# Three Helices on a Greasy Patch with an Acidic Rim

## The surface and the starting binder

The binder covers a patch where strands, a loop and a helix of the target come together: greasy in the middle, with acidic side chains around it. The target is a DUF2703 domain-containing protein from Acetoanaerobium, and the sequence shown may be one domain of it. The structures and binding outcomes described here are all computed, and none has been measured in the laboratory.

Target sequence: MFKLIIEWKHLDVDGETCERCSDTGENIVKAINSIESDLDNSNLDIQFIETALNDNEIKESNLILINKIKIEDIIDIKIFDNYCDSCSSLLGKETVCRAVNYNGYSYDEIPIDAIKEAIYKTLGIENKGLKQRSILSNTRTNCSNDSCC

Starting binder, a 94-residue minibinder: GPSITDIARIQARAVVAGFLRQIGEAQARGRSPIQGTIAAMRLARRFIRIAQRRQRRARSNNIRIFYFFIRHGLRKELRRLRRELKRLRRLARQ

Folding the sequences together gives this model.
């Protein structure tokens, strides 16, 4: 039995989180669903854990750990901070949050393909269904980050 | 057959609908639109924390995902209510 523990760390302000964290959480669940469809998981124990963070822990928000390893330490993605309107509204002050650059594109929420790649790499399984699409038009929040750097 | 995730989403949808009805009733009972929205937000937060406690005690992943979807649906409503409160307060200042 192989254990796959996926931890989603997100800001929590009285039960609410920011939009990018919410979208990352949804993308994690979509990635799990895809993995369940792709694999015979009779020998795989998947656990999804949500970890609520207070405002003092904002730098750790929008973070995925797979078997206690940060996603950026599993696959080739870059983490950067950018202005988060939703977090700023929740905290009542101008706030930056974690965002990612993956395959040359910037995302506020961590994309499904990145999460799947990280899961497969953790399992030691080649991700046969994952392709880089050269024409990825997949998020309106993707500011090609020459200006968002 | 349907995945654990799909089953959890379907089951959670009915529960969330019930919570949303109670939140809407709390909103309608308010003395003003602003006070009703504040009351609705307070109730939504209460339901989210109840779901959080149950999720922490969950013994299986299907139950954890079930409560994720419950909290997710409630978080969407809480965000909507906060936007509504902001709008109502802006209108009241005009």

On the target, Trp8, Val29 and Phe48 form the greasy center. Asp14, Glu16, Glu19, Glu26 and Glu50 supply negative charge around it. The binder lays its helix 3 across the center, while helix 2 reaches the loop at Asp14 and Gly15. Helix 1 and the loop before it sit near Asn33.

Each round below tries changes on the running best, which at first is the starting design.

## The greasy center and its charged neighbors

The first round changes Phe68 to Met in helix 3 and Ile4 to Ala in helix 1. Predicted affinity is far lower, so the start remains the running best. Phe68 packs against the target's Trp8, Gly25, Val29 and Phe48, whereas Met68 keeps only Val29 and Phe48. Ile4 only grazes target Glu36, and Ala4 has no steady contact. Losing the aromatic ring is the likelier problem, though the two changes were not separated.

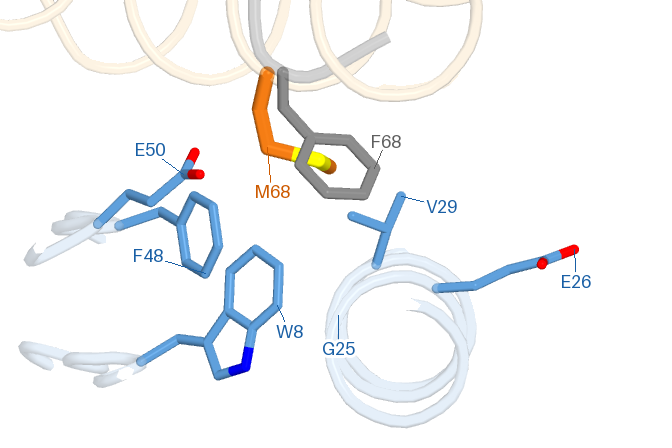
Phe68 to Met beside target residues Trp8, Val29 and Phe48, with the old side chain gray, the new one orange and the target's residues blue. Only one of the repeated predictions is pictured each time, with dashes for its possible hydrogen bonds; the text follows the consensus of the predictions, so the two can differ.

Next come Arg82 to Gln and Arg83 to Leu, both in helix 3. The pair is predicted to bind much more weakly, and the running best is unchanged. Arg82 forms a salt bridge with target Glu16 and packs on Leu90; Arg83 forms one with Glu19. The variant could not be placed reliably, so its new contacts are unknown. Both changes remove positive charge facing target acids, which probably hurts.

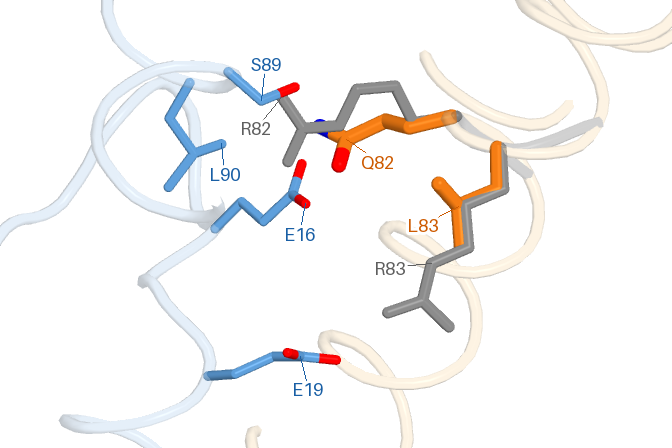
Arg82 to Gln and Arg83 to Leu, laid onto the earlier design's pose, near target residues Glu16, Glu19, Ser89 and Leu90.

Another round pairs Arg45 to Met in helix 2 with Phe68 to Tyr in helix 3. It is expected to be a far weaker binder than the start, which stays in place. Arg45 hydrogen-bonds to the backbone of target Asp14, and Met cannot replace that bond with its side chain. Tyr68 keeps a ring but brings a polar hydroxyl to a greasy site. Either could matter; without a dependable pose, the contacts cannot decide.

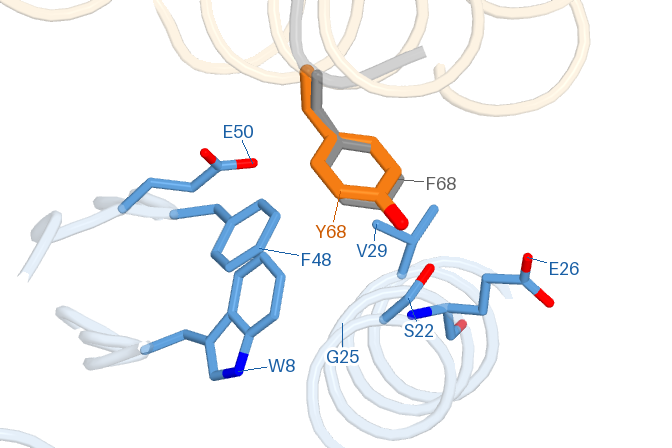
Phe68 to Tyr beside target residues Trp8, Gly25, Val29 and Phe48.

Phe69 to Val and His72 to Leu, neighbors in helix 3, are tried together. They are predicted to destabilize the complex strongly, and the start is kept. Val69 still packs on target Val29, as Phe69 did. Leu72 still packs on Glu26 but loses the hydrogen bond His72 made to Ser22. New contacts from Ser3, Thr5 and Asp6 to the target's Glu36, Ile32 and Asn33 do not make up for it. A greasy side chain next to polar Ser22 and Glu26 is a plausible cause.

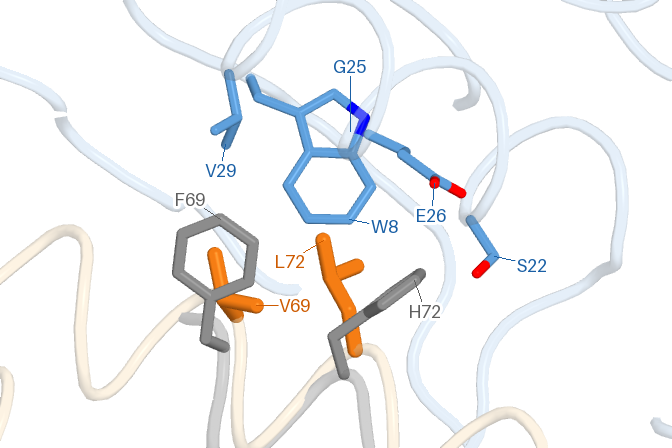
His72 to Leu and Phe69 to Val near target residues Ser22, Glu26 and Val29.

## The strand from Ile46 to Phe48

This round changes Ile48 to Val in helix 2 and Asn61 to Leu in helix 3. The result is a predicted gain, and this design becomes the running best. Val48 packs on target Gly15 just as Ile48 did. Leu61 still packs on Ile46 and Gln47 but gives up Asn61's hydrogen bonds to the backbone of Ile46 and Phe48. Arg64 now bonds to the backbone of Phe48. These contacts do not clearly explain the improvement.

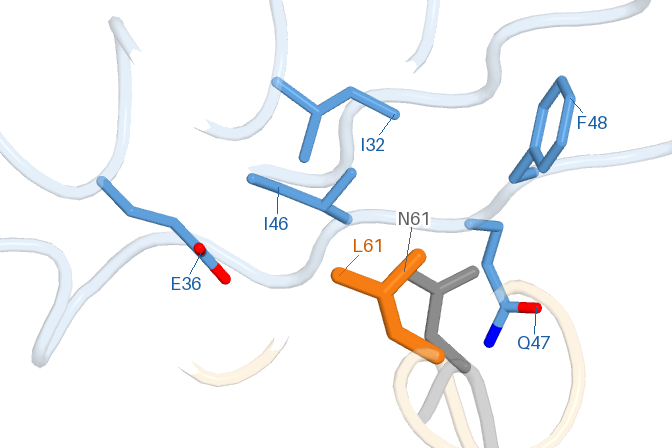
Asn61 to Leu near target residues Ile46, Gln47 and Phe48.

Now Leu61 goes back to Asn, alongside Ile4 to Thr in helix 1. Predicted affinity is about level, so the running best keeps Leu61. Asn61 regains its bonds to the strand backbone, and Arg64 bonds to target Gln47. Meanwhile, Arg75 loses a bond to the backbone of Gly15 and Arg82 loses one to Ser89. These shifts may roughly cancel. The near tie also warns against crediting Leu61 alone for the previous gain.

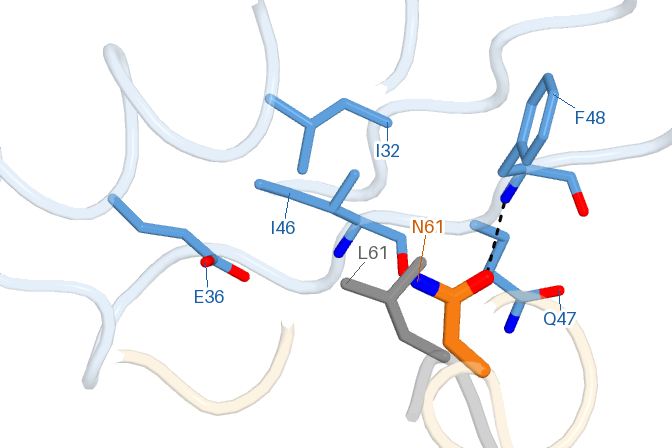
Leu61 to Asn near target residues Ile46, Gln47 and Phe48.

Leu61 to Ile is then combined with Arg82 to Glu, both in helix 3. The variant is predicted to bind far more weakly, and it is not carried forward. Arg82 had a salt bridge with target Glu16, a hydrogen bond to Ser89 and packing on Leu90. Glu82 would instead bring negative charge toward Glu16, a likely source of repulsion. No trustworthy pose exists to show what Ile61 does.

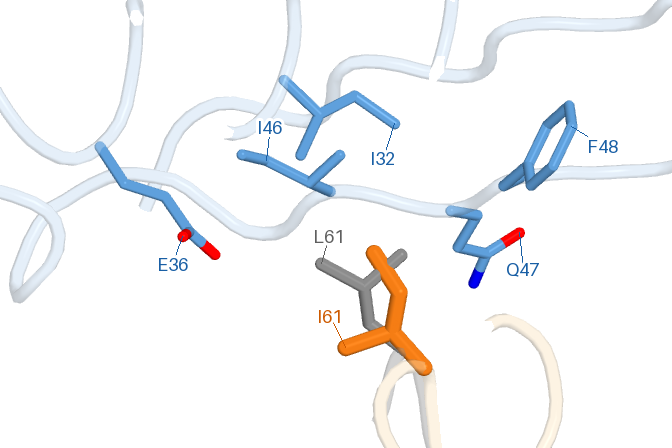
Leu61 to Ile near target residues Ile46, Gln47 and Phe48.

Leu61 to Ile returns, this time with Phe68 to Glu. The outcome is a large predicted loss, leaving the running best as it was. In that design, Phe68 packs on target residues Trp8, Gly25, Glu26, Val29 and Phe48. A charged Glu68 would suit that greasy pocket poorly and would sit near acidic Glu26. The new pose is again unreliable, and the share due to Ile61 is unknown.

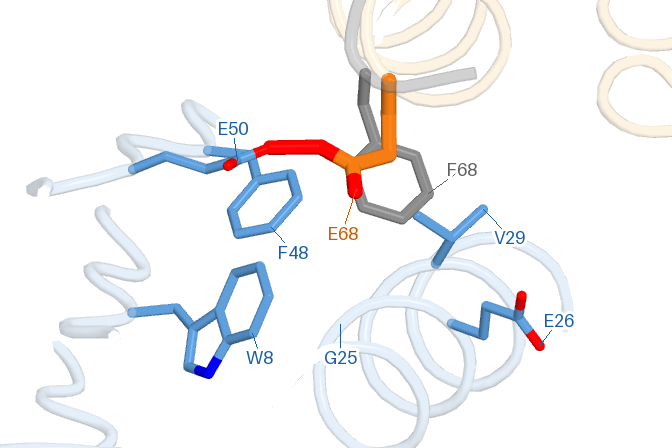
Phe68 to Glu near target residues Trp8, Glu26, Val29 and Phe48.

## Charged contacts and the helix ends

Phe69 to Asn and Arg75 to Leu both fall in helix 3. Predicted affinity is lower, plainly though not drastically, and the running best stands. Asn69 only brushes target Val29, where Phe69 packed. Leu75 packs on Glu16 but loses Arg75's salt bridge with Glu50 and its hydrogen bonds to His10 and the Gly15 backbone. Swapping a charged partner for a greasy one beside acids is a reasonable explanation, with Asn69 possibly adding to it.

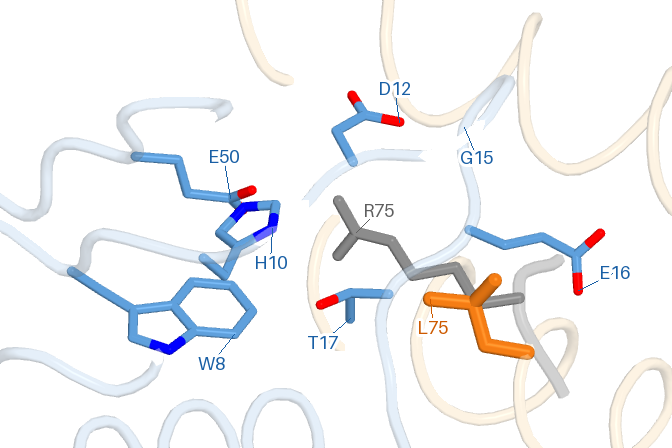
Arg75 to Leu near target residues His10, Gly15, Glu16 and Glu50.

Toward the end of helix 3, Arg82 becomes Met and Lys86 becomes Ala. The complex is predicted to be much less stable, so neither change is kept. Met82 merely grazes target Glu16, losing the salt bridge, the bond to Ser89 and the packing on Leu90. Ala86 drops Lys86's own hydrogen bond to Ser89. Loss of positive charge at 82 probably contributes.

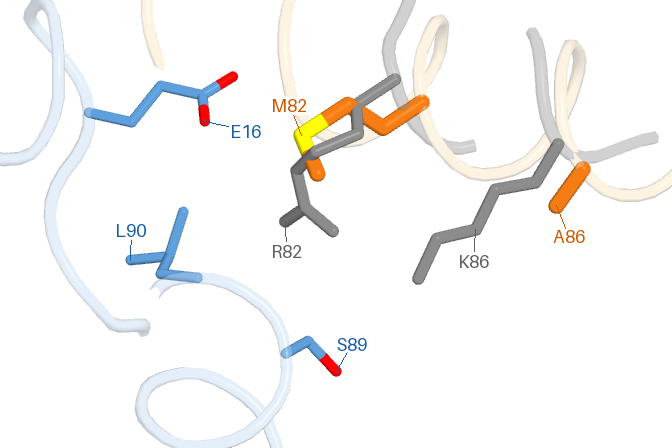
Arg82 to Met and Lys86 to Ala near target residues Glu16, Ser89 and Leu90.

The following round changes Thr5 to Leu in helix 1 and Lys86 to Glu in helix 3. It is predicted to bind more tightly and becomes the new running best. Thr5 packed on target Asn33 and hydrogen-bonded to Glu36; Leu5 packs on Ile32 and Asn33. Glu86 only skims Ser89, losing Lys86's bond. Elsewhere, Ile65 reaches Val29 and Arg79 forms a salt bridge with Glu19. The contacts do not say which change helps.

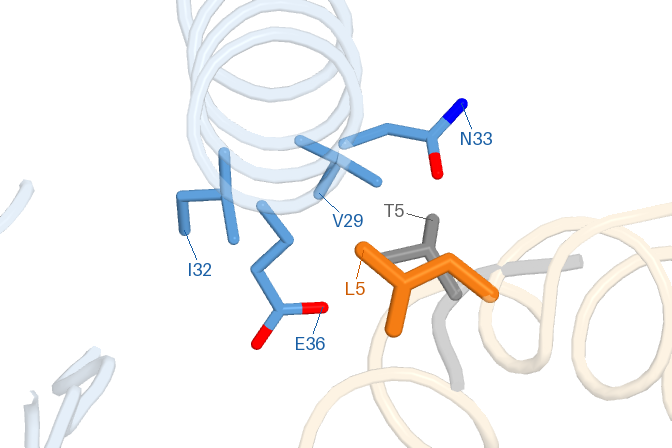
Thr5 to Leu near target residues Val29, Ile32, Asn33 and Glu36.

Arg79 to Thr and Arg82 to Asn come next in helix 3. Together they produce a large predicted loss, and the running best holds. Thr79 hydrogen-bonds to target Glu16 but gives up Arg79's salt bridge with Glu19. Asn82 barely meets Glu16, without the salt bridge, the bond to Ser89 or the packing on Leu90. Two positive charges disappear from an acidic area, the probable reason.

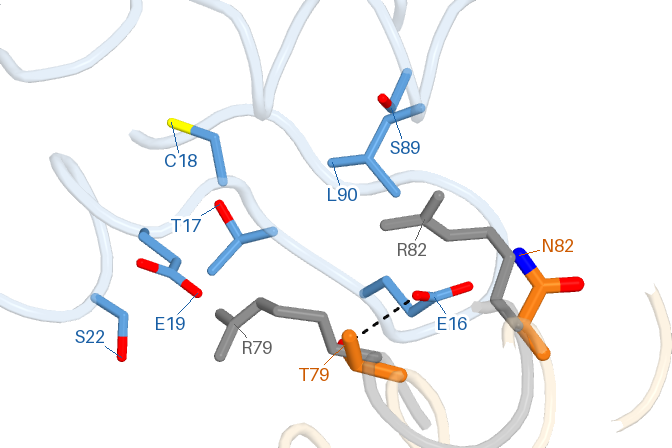
Arg79 to Thr and Arg82 to Asn near target residues Glu16, Glu19, Ser89 and Leu90.

## Helix 3 and the loop from Asp12 to Thr17

Here Ile65 to Phe is paired with Glu86 to Arg, both in helix 3. The design is expected to be a far weaker binder and is set aside. Phe65 packs on target Val29, Ile32 and Phe48, more than Ile65 touched, and Arg86 forms a salt bridge with Asp85. Yet Gln55 loses its contacts with Glu50, and Arg64 its bond to the Phe48 backbone. The bulkier Phe65 may disturb the fit, but that is tentative.

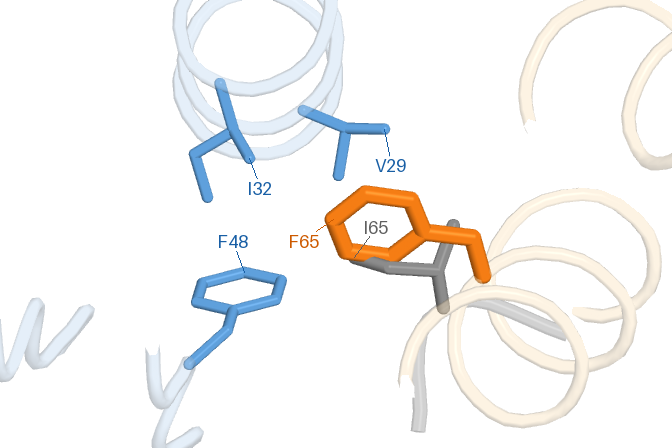
Ile65 to Phe near target residues Val29, Ile32 and Phe48.

Asp6 to Tyr in helix 1 joins Arg75 to Tyr in helix 3. Predicted affinity is essentially unchanged, and the running best is retained. Tyr6 has no steady target contact, while Asp6 only grazed Asn33. Tyr75 loses Arg75's salt bridge with target Glu50 and bond to His10, but packs across His10, Asp12, Gly15, Glu16 and Thr17 and hydrogen-bonds to Asp12. That broad contact may compensate for the missing charge.

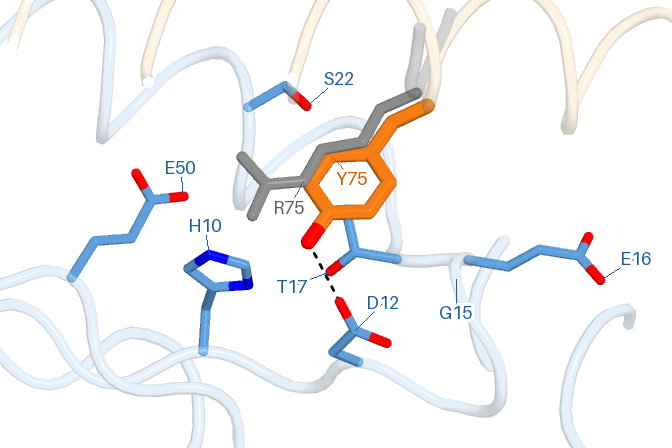
Arg75 to Tyr near target residues His10, Asp12, Gly15, Glu16 and Glu50.

Arg45 to Glu in helix 2 is tested with Arg75 to Gln in helix 3. The pair is predicted to bind much more weakly, so the running best does not move. Glu45 places negative charge close to target Asp14, where repulsion is likely. Gln75 bonds to Thr17 and to the backbone of Gly15, but loses the salt bridge with Glu50. His72 and Arg79 also lose polar contacts with Ser22 and Glu19.

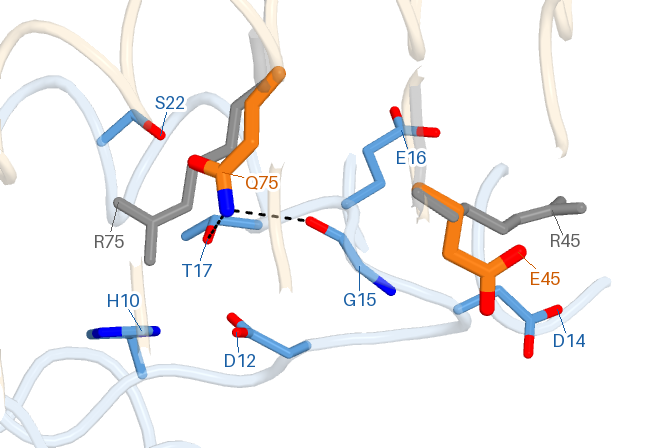
Arg75 to Gln and Arg45 to Glu near target residues Asp14, Gly15 and Thr17.

Leu61 to Lys and Arg79 to Lys are the next helix 3 changes. They are predicted to destabilize the complex severely, and Leu61 and Arg79 stay. Lys61 packs on target Ile32 and Ile46 and forms a salt bridge with Glu36. Lys79 keeps the salt bridge with Glu19 but not Arg79's packing. Those contacts look respectable, so they do not account for such a large drop.

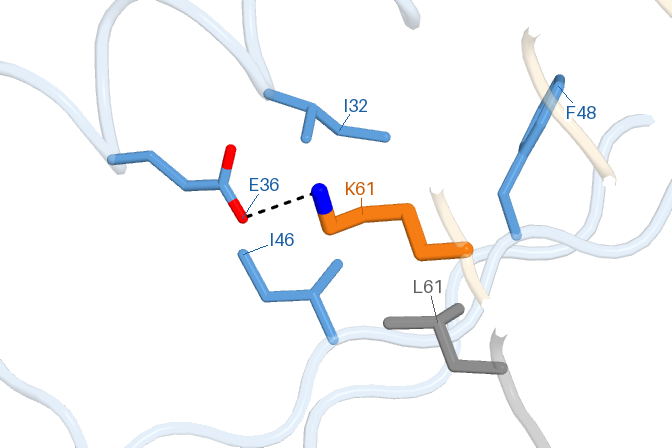
Leu61 to Lys near target residues Ile32, Glu36 and Ile46.

## Polar contacts at Asp14 and Ser22

In this round, Arg45 in helix 2 and His72 in helix 3 both become Gln. The result is predicted to be a stronger binder and takes over as the running best. Gln45 packs on target Asp14, as Arg45 did, and adds a hydrogen bond to its backbone. Gln72 bonds to Ser22, including its backbone, and to Glu26, where His72 bonded only to Ser22. Neutral, polar Gln plausibly suits both spots, though the changes were not separated.

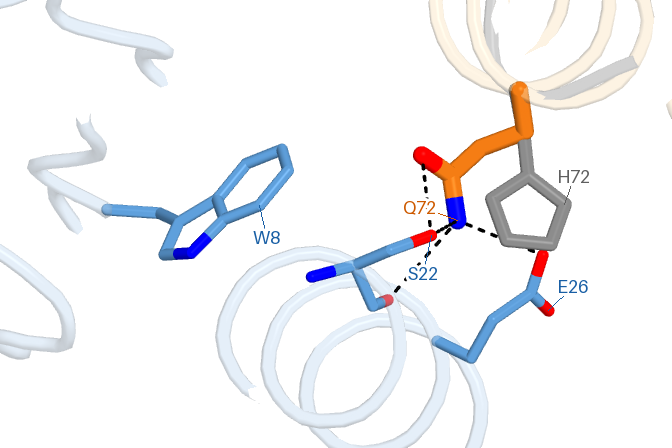
His72 to Gln near target residues Ser22 and Glu26.

Leu5 to Ala in helix 1 accompanies Arg59 to Ser in the loop before helix 3. Predicted affinity is about the same, and the running best is kept. Ala5 packs on target Asn33, as Leu5 did. Ser59 makes a hydrogen bond from its own backbone to Gln47, which Arg59 barely met. With so little lost, a near tie is unsurprising.

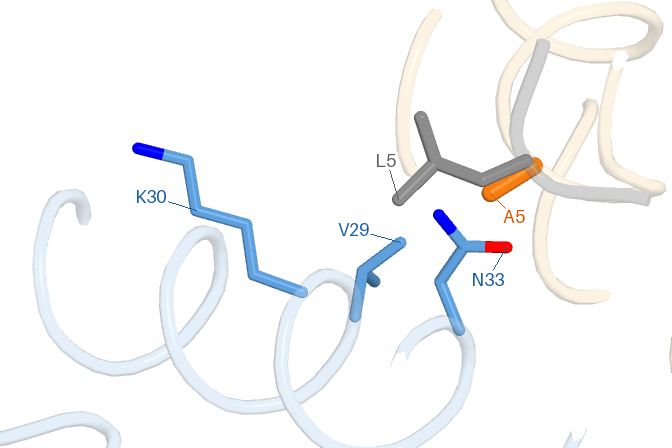
Leu5 to Ala near target residues Val29 and Asn33.

## The overall best design

The overall best is the design with Gln45 and Gln72, which also carries Leu5, Val48, Leu61 and Glu86. It is predicted to bind far more tightly than the start.

Final binder: GPSILDIARIQARAVVAGFLRQIGEAQARGRSPIQGTIAAMRLAQRFVRIAQRRQRRARSLNIRIFYFFIRQGLRKELRRLRRELERLRRLARQ

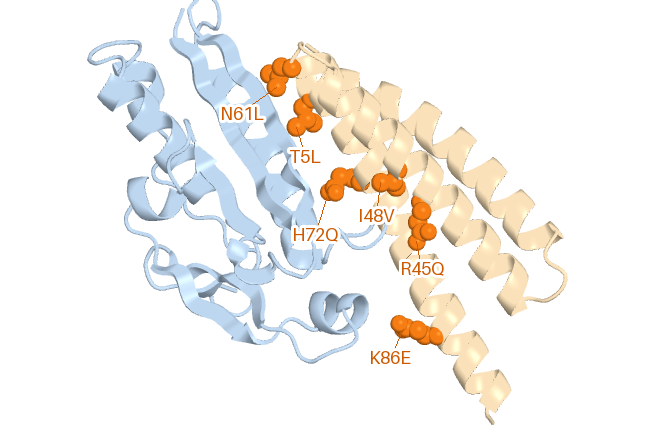
The whole final complex, with the target pale blue, the binder pale orange and the side chains that differ from the start shown as orange spheres.

## What this target wants from a binder

The predictions favor a helix 3 that fills the greasy center and meets the acids around it. Position 68 favors Phe against target Trp8, Val29 and Phe48: Met, Tyr and Glu all came with large predicted losses, each alongside another change. Ile65 and Phe69 are also best left alone, on similarly paired evidence.

Arg82 appears valuable opposite Glu16 and Leu90, since every round replacing it fared far worse. Arg79 and Arg83, facing Glu19, look worth keeping too. Position 75 is more flexible: Arg works, and Tyr roughly matches it, while Leu and Gln appeared in weaker designs.

Near Asp14 and Ser22, the predictions favor neutral, polar Gln at 45 and 72. Negative charge at 45 and a greasy side chain at 72 are best avoided. At 61, Leu and Asn look nearly interchangeable, whereas Ile and Lys appeared only in much weaker variants. Position 5 tolerates Leu or Ala beside Asn33.

Above all, avoid stripping positive charge from the acidic rim or putting polar groups in the greasy center. An added contact is not enough on its own: Phe65 and Lys61 both gained some in designs predicted to be far weaker.